# Tuning a minibinder against CheY

The target was the chemotaxis protein CheY from Pseudomonas.

Target sequence: MINKALRIMIADPQHHQRLRLEQDFNRQGYYAIAPVSSLDEMLTLLDYGGLGFDLVLVNASLAASERFDLSAYCLEHPRVGQALIYAVPQRQTA

Starting binder sequence: MKELRKAFRLSLEIVKYNRKNGKQYKYFEIDDYNGIITLYPADGSEPEVYEVDPENLEAFFESVEKELEEAEGKDIQEIFAEKAKKFKKKHNN

Here is the predicted structure of the unmutated complex.
């Protein structure tokens, strides 16, 4: 059952990763994609968002330099249906 | 990035599963480094924590996704618990 109206936010500072994820969702029939690159953009869209998001995918690094509790925010926010916070291992060698 | 694709696909399957069965997990966290997955139920009950060998994390997500597609009526909790046990570190000595 594909629901083209499912609204998905992709919050990740890495442009290439946002693009590939959006393309991957598009191939699966999900076109309501909101890619954001910063915590400020994420919070702005969720505060103004009207309809909200059924799924919010957030790279934990988005708030790495800030004292912001992503998990509490996403858990309690009425415009977040479900959230996944992921942390991609990062190495300094590359 | 390919590893995360399995996690993202699984999150979609959980959305579909919650719509069908009425039980909702609003939020989950993935600690890739330690292989820890935490599920937060939407009703505010106690979070459920599963530990998986981080080297097997992608295989764990794939196995859970397949089970969710096939196992109508099974709780997500039962599936995560079963698969986490299968993909846990086995040699601790």
């Amino acid at each position: 059952m594909i629901n083209k109206a499912l609204r998905i936010m992709i919050a990740d500072p890495q442009h290439h990763q946002r693009l590939r994820l959006e393309q991957d969702f598009n191939r699966q029939g999900y076109y309501a994609i909101a890619p954001v690159s910063s915590l400020d953009e994420m919070l702005t869209l969720l505060d103004y968002g009207g309809l909200g998001f059924d799924l919010v995918l957030v790279n934990a690094s988005l708030a790495a330099s800030e004292r912001f509790d992503l998990s509490a925010y996403c858990l309690e926010h009425p415009r977040v249906g479900q959230a996944l916070i992921y942390a991609v291992p990062q190495r300094q060698t590359a | 990035m390919k590893e995360l694709r399995k996690a993202f696909r699984l999150s979609l399957e959980i959305v579909k599963y919650n719509r069908k069965n009425g039980k909702q997990y609003k939020y989950f966290e993935i600690d890739d480094y330690n292989g820890i997955i935490t599920l937060y139920p939407a009703d505010g009950s106690e979070p459920e924590v599963y530990e998986v060998d981080p080297e097997n994390l992608e295989a764990f997500f794939e196995s859970v996704e397949k089970e969710l597609e096939e196992a109508e009526g099974k709780d997500i909790q039962e599936i995560f618990a079963e698969k986490a046990k299968k993909f846990k570190k086995k040699h601790n000595n």

All structures and shifts in binding described here were predicted, and none was measured.

## 1. Leu4Lys

Binder Leu4, in the loop before the first helix, rested against target Tyr86. Modelled in complex with the target, the Leu4Lys mutant seemed no different as a binder, so the starting design remained the running best. The lysine gave up Tyr86 and only grazed target Ala87. New contacts elsewhere, including binder Ser11 against target Leu84, may have offset the loss.

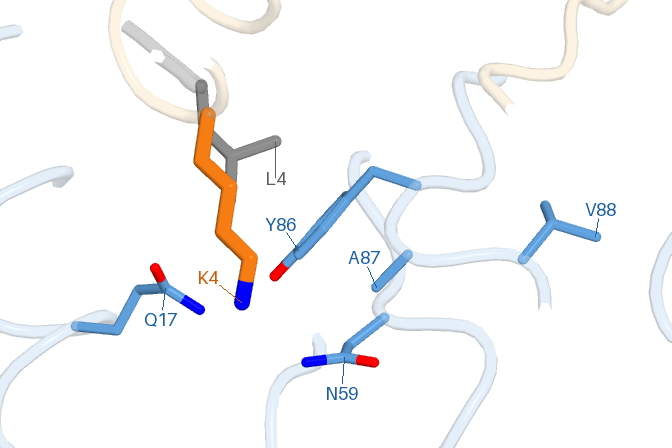
Leu4Lys near target Gln17, Tyr86 and Ala87, with the old side chain in gray, the new one in orange and target residues in blue. In every panel, a dashed line is a polar contact in that particular model; the discussion ignores those that don't recur across predictions.

## 2. Phe28Ile

Phe28, on the binder's first strand, formed backbone hydrogen bonds with target Ala83 and Ile85 and touched Leu84. Phe28Ile was expected to leave the complex about as stable, and was not kept. Isoleucine preserved those contacts and also reached target Gln82. Backbone pairing probably mattered more here than the shape of the hydrophobic side chain.

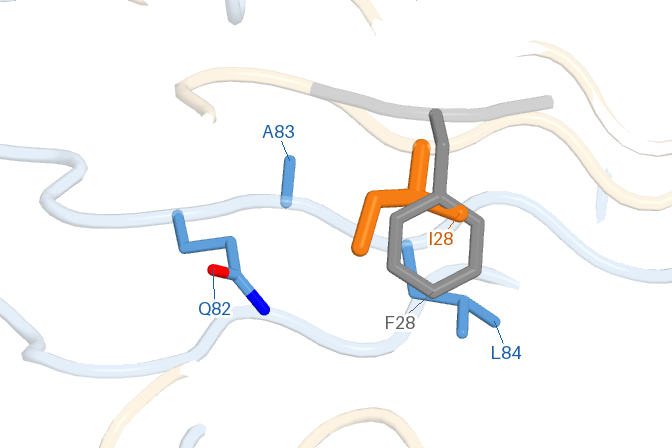
Phe28Ile beside target Gln82, Ala83 and Leu84.

## 3. Met1Trp+Ala7Arg

Met1, at the binder's tip, lay against target Gln17, while Ala7 in the first helix just brushed target Leu84. Had the binder taken on Met1Trp+Ala7Arg, the predicted result would have been much the same binding, and the pair was set aside. Tryptophan settled on target Arg20 and Leu21, while arginine still hardly reached Leu84. Two backbone hydrogen bonds to target Ile85 disappeared, possibly cancelling any gain.

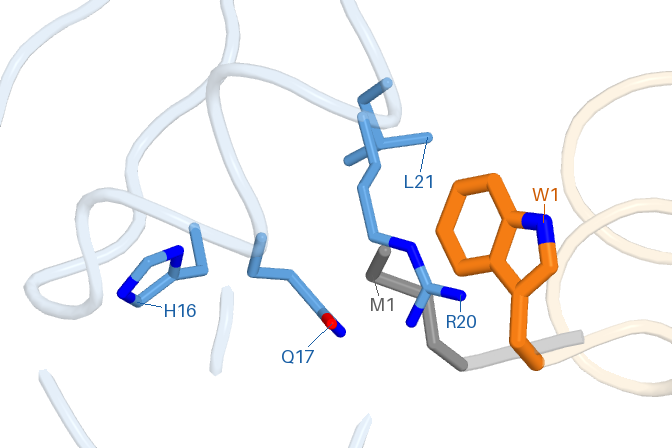
Met1Trp with target His16, Gln17, Arg20 and Leu21.

## 4. Lys26Ala

Lys26, on the binder's first strand, hydrogen-bonded to the backbone of target Leu75, His77 and Val80, leaned on Leu75 and paired its backbone with Ala83. The Lys26Ala mutant was predicted to bind far better, and became the running best.

Alanine kept the Leu75 contact but replaced the hydrogen bonds with one from its backbone to target Gln82. Its binder neighbors gained contacts: Tyr25 bonded to target Gln82, Tyr27 reached Leu75 and Glu29 bonded to Ser71. The benefit plausibly came from the strand resettling around a smaller residue.

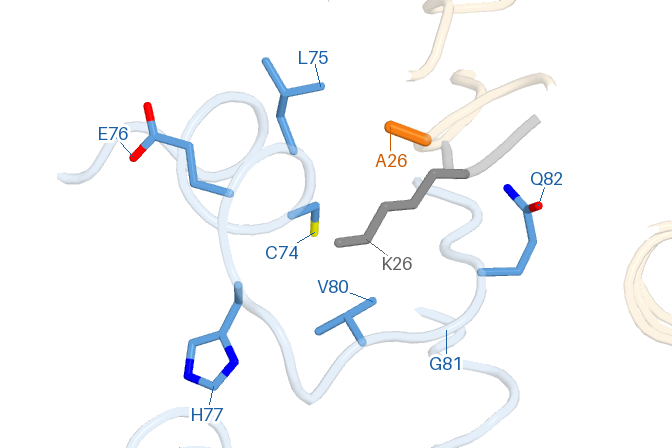
Lys26Ala among target Leu75, His77, Val80 and Gln82.

## 5. Ile14Ser+Glu29Phe

Binder Ile14, in the first helix, touched target Gln82, and Glu29, on the first strand, bonded to target Ser71 and lay against Ile85. Modelled with the target, the Ile14Ser+Glu29Phe mutant appeared a far weaker binder than the running best. Serine hydrogen-bonded to Gln82, while phenylalanine covered target Ile85 and Ala87 but could not bond to Ser71. Binder residues 23, 25 and 26 also lost hydrogen bonds. These polar losses may explain the decline, though neither change was tested alone.

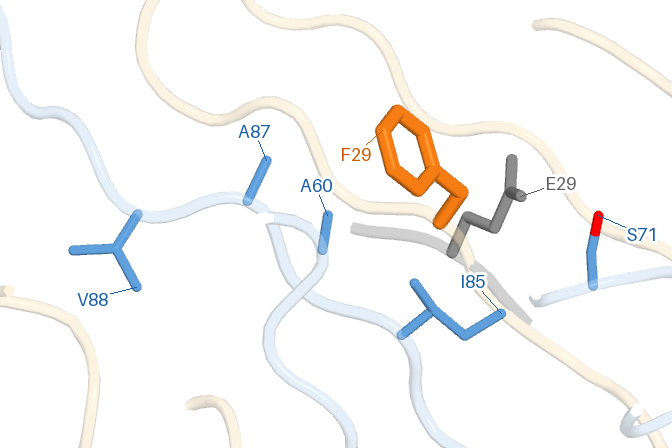
Glu29Phe near target Ser71, Ile85 and Ala87.

## 6. Phe8Leu

From the binder's first helix, Phe8 reached into a hydrophobic patch of target Leu21, Leu57, Leu84 and Tyr86. Phe8Leu was expected to weaken the complex greatly. Leucine held on to Leu21 and Leu57 and found target Phe25, but let go of Leu84 and Tyr86. The larger, flat ring was apparently needed to span the patch from the target's helix to its strands.

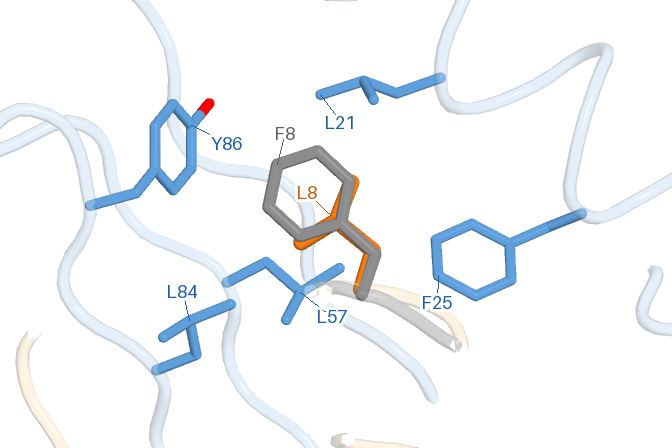
Phe8Leu among target Leu21, Phe25, Leu57, Leu84 and Tyr86.

## 7. Val15Leu

Val15, farther along the same binder helix, nestled among target Leu6, Asp54, Leu55 and Gln82. Had the binder adopted Val15Leu, the computed result would have been a loss of binding. Leucine no longer touched Leu55, and the backbone bonds from binder Tyr25 and Ala26 to Gln82 broke. The longer side chain may have crowded a site that suited compact valine.

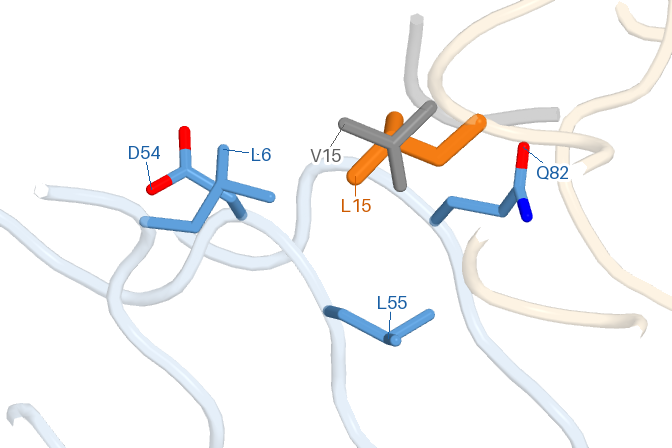
Val15Leu with target Leu6, Asp54, Leu55 and Gln82.

## 8. Glu13Val+Asp31Trp

Neither Glu13, in the binder's first helix, nor Asp31, on its first strand, had a lasting contact with the target. The Glu13Val+Asp31Trp mutant was predicted to bind worse than the running best. Valine stayed out of contact, tryptophan met target Ala87, and binder Ala26 lost its bond to target Gln82. These small differences did not reveal which change was responsible.

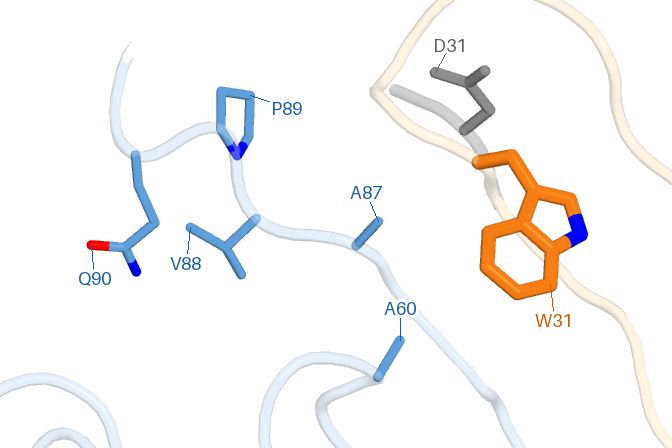
Asp31Trp near target Ala87, Val88, Pro89 and Gln90.

## 9. Asn34Tyr

Asn34 sat in a binder loop with no consistent partner on the target. In the modelled complex, the Asn34Tyr mutant looked a much weaker binder. Tyrosine lay against target Gln90 and Arg91, but binder Lys23, Tyr25 and Ala26 lost their hydrogen bonds to target Gly81 and Gln82. A new contact beyond one end of the binder's strand may have pulled the other end out of position.

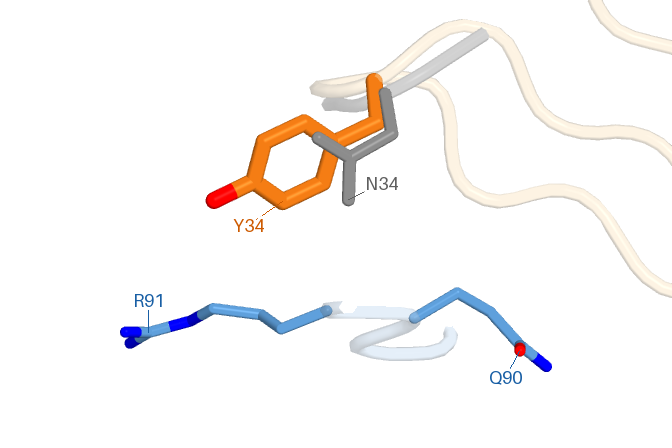
Asn34Tyr beside target Gln90 and Arg91.

## 10. Leu4Arg

In the running best, binder Leu4 still rested on target Tyr86. Leu4Arg was expected to destabilize the complex severely. Arginine only skimmed target Gln17 and Ala87, and binder Ala26 lost its bond to target Gln82. Lysine had surrendered Tyr86 without penalty in the starting design, so the cost perhaps depended on the surrounding sequence, or on compensating contacts that did not appear this time.

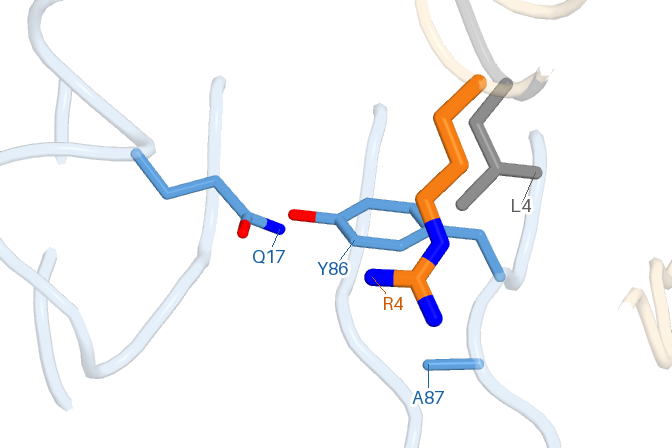
Leu4Arg with target Gln17, Tyr86 and Ala87.

## 11. Leu12Trp+Asn34Tyr

Leu12, in the binder's first helix, fitted against target Phe25, Tyr30 and Leu55, while the binder's loop residue Asn34 had no regular contact. Had the binder carried Leu12Trp+Asn34Tyr, the predicted result would have been a large loss of binding. The complex could not be modelled reliably, leaving no contacts to interpret. Tryptophan may have been too bulky, but Asn34Tyr had already been very costly alone.

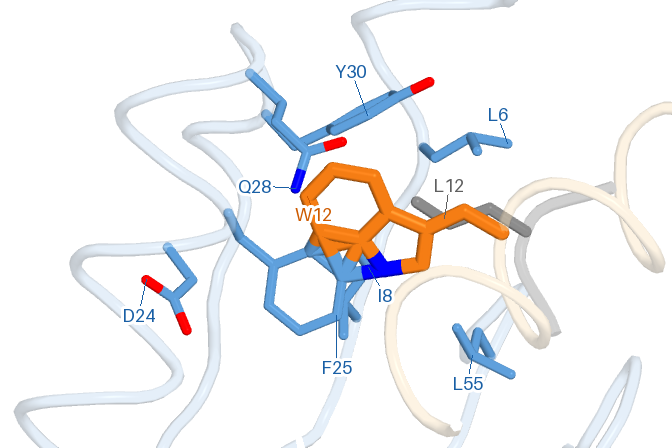
Leu12Trp near target Phe25, Tyr30 and Leu55.

## 12. Lys23Asn+Ile36Arg

Binder Lys23, in a loop, hydrogen-bonded to the backbone of target Gly81, whereas Ile36, on the binder's second strand, had no stable target contact. By prediction, the Lys23Asn+Ile36Arg mutant bound less well than the running best. Neither new residue engaged the target, and binder Tyr25 and Ala26 lost their bonds to target Gln82. Asparagine may have been too short to tether the loop, although arginine could also have contributed.

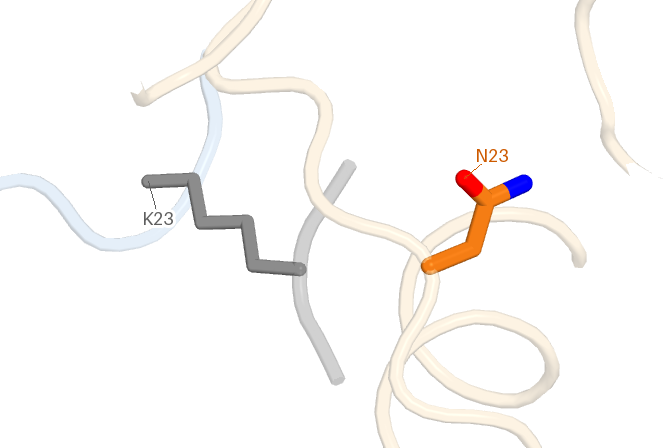
Lys23Asn, with the old binder laid onto the new pose and no target residue near enough to draw.

## 13. Leu12Tyr+Glu13Leu

These changes replaced neighbors in the binder's first helix: Leu12, which touched target Phe25, Tyr30 and Leu55, and Glu13, which had no steady partner. Modelled with the target, the Leu12Tyr+Glu13Leu mutant seemed a far poorer binder. Its placement was too uncertain to read contacts from. A second such result with an aromatic ring at position 12 suggested limited room there, though both mutants carried another change.

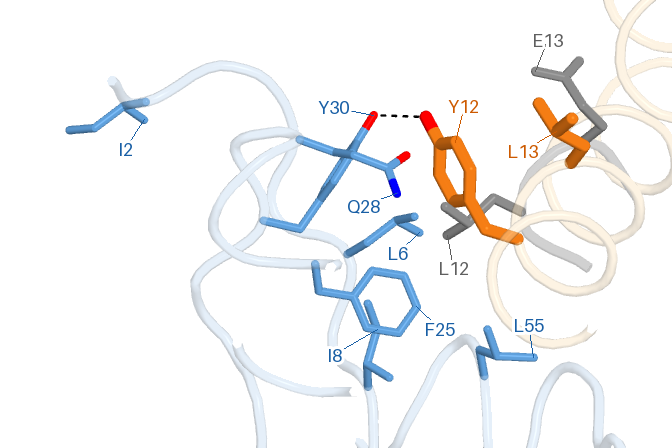
Leu12Tyr+Glu13Leu near target Phe25, Gln28, Tyr30 and Leu55.

## 14. Ala26Lys+Tyr27Gln

On the binder's first strand, Ala26 touched target Leu75 and bonded to Gln82, while Tyr27 lay across target Ser71, Leu75, Ala83 and Ile85. Ala26Lys+Tyr27Gln was expected to strengthen the complex, and this mutant became the running best.

The restored lysine hydrogen-bonded to the backbone of target Cys74, Leu75, His77 and Val80 and paired again with Ala83. Glutamine bonded to target Ser71 and the Leu75 backbone while touching Cys74 and Ala83. Carbonyl groups exposed where a helix ends are good partners for such hydrogen-bond donors. Since removing Lys26 had helped beside Tyr27, the two positions were probably coupled, with lysine fitting better next to the slimmer glutamine.

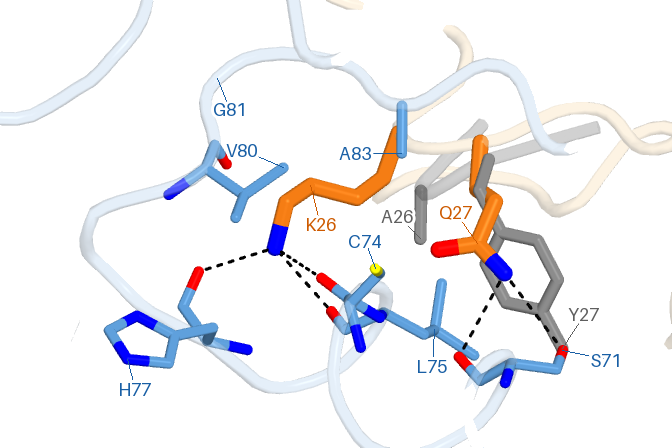
Ala26Lys+Tyr27Gln among target Ser71, Cys74, Leu75, His77, Val80 and Ala83.

## 15. Arg9Gln

Arg9, in the binder's first helix, made only glancing contact with target Gln28. When the binder took on Arg9Gln, the predicted result was an improvement in binding, and the change joined the running best. Glutamine hydrogen-bonded to Gln28, as two amides readily can. Binder Lys16 also reached target Tyr30, and binder Tyr17 met target Ile2, suggesting that the helix sat more snugly.

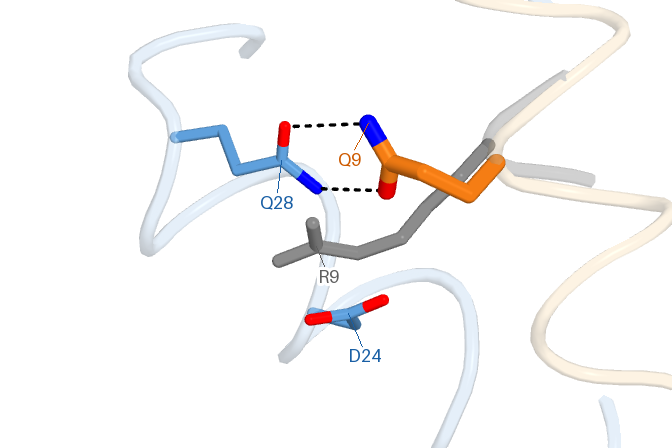
Arg9Gln beside target Asp24 and Gln28.

## 16. Leu12Ala

Binder Leu12 now lay against target Phe25 and Tyr30. The Leu12Ala mutant was computed to bind worse than the running best. Alanine kept only Tyr30, and the contact between binder Tyr17 and target Ile2 vanished. New salt bridges to target Asp24 and Asp54 apparently could not make up for an underfilled hydrophobic site.

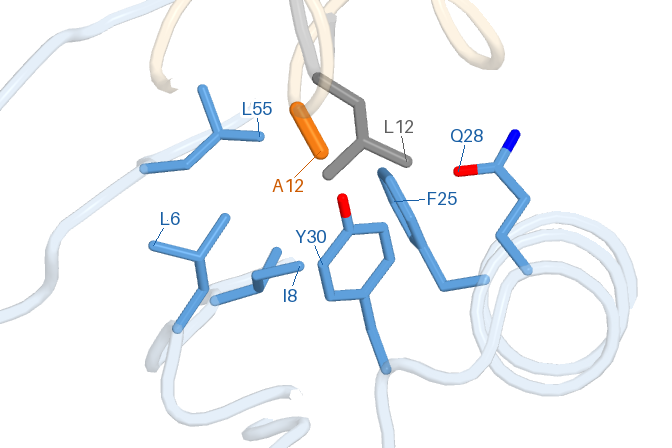
Leu12Ala with target Phe25, Tyr30 and Leu55.

## 17. Ala7Val+Phe28His

Ala7, in the binder's helix, scarcely reached target Leu84, while Phe28, on its strand, touched target Gln82 and paired with Ala83 and Ile85. In the modelled complex, the Ala7Val+Phe28His mutant appeared a much weaker binder. Both new side chains met Leu84, and histidine kept the pairing and added a bond to the Ala83 backbone, so their contacts offered no clear explanation. Burying polar histidine where isoleucine had been tolerated may have been costly, or valine may have crowded the site.

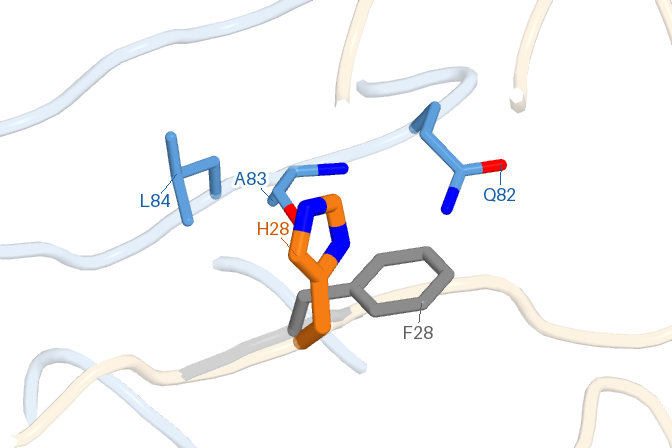
Phe28His beside target Gln82, Ala83 and Leu84.

## 18. Ile30Tyr

Ile30, on the binder's first strand, leaned on target Leu84 and formed backbone hydrogen bonds with Ile85, Ala87 and Val88. Ile30Tyr was expected to weaken the complex greatly, and was not kept. Tyrosine retained these contacts except the Val88 bond, while binder Val15 lost touch with target Leu6 and Leu55. The larger ring may have disturbed how strand and helix sat together on the target.

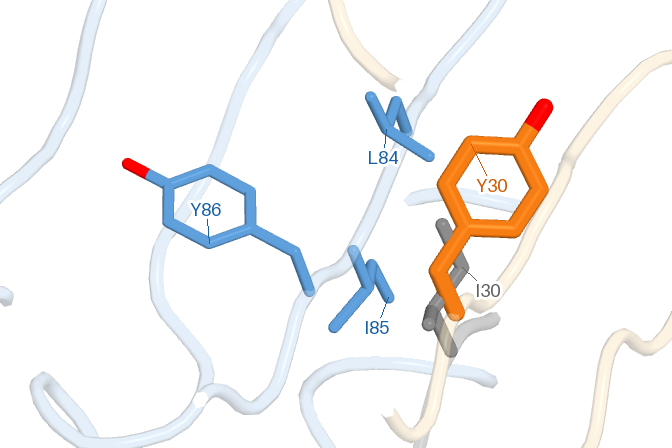
Ile30Tyr with target Leu84, Ile85 and Tyr86.

## What the predictions favored

The best design overall carried Arg9Gln+Tyr27Gln, with position 26 back at its original lysine, and was predicted to bind far better than the start.

Final binder sequence: MKELRKAFQLSLEIVKYNRKNGKQYKQFEIDDYNGIITLYPADGSEPEVYEVDPENLEAFFESVEKELEEAEGKDIQEIFAEKAKKFKKKHNN

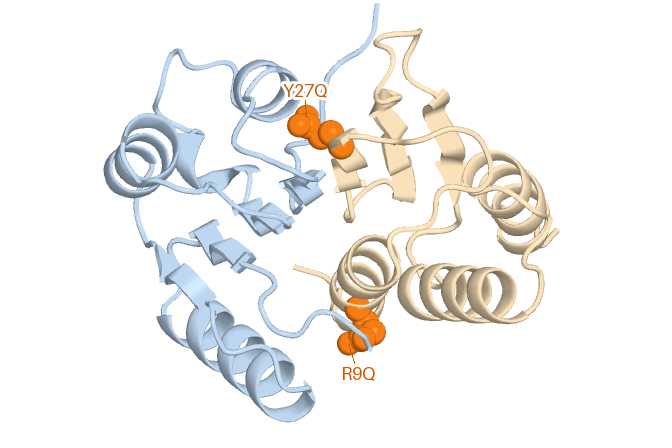
The whole final complex, with the target in pale blue, the binder in pale orange and side chains that differ from the start as orange spheres.

Against CheY, the predictions favored a binder helix laid over the target's hydrophobic patch. On that helix they preferred aromatic Phe8, medium-sized Leu12 and compact Val15, with Gln9 offering an amide to target Gln28. Just before the helix, binder Leu4 was the safest partner for target Tyr86.

They also favored a binder strand paired with the target backbone from Ala83 to Val88, with a hydrophobic side chain at binder position 28 and isoleucine at 30. Binder Lys26 and Gln27 worked well together as donors to the target's helix end around Leu75, while binder Glu29 bonded to target Ser71.

The predictions argued against shrinking binder positions 8 or 12, enlarging 15 or 30, and placing arginine at 4 or tyrosine at 34. With less certainty, because the changes came in pairs, they also disfavored aromatic rings at 12 or 29 and histidine at 28.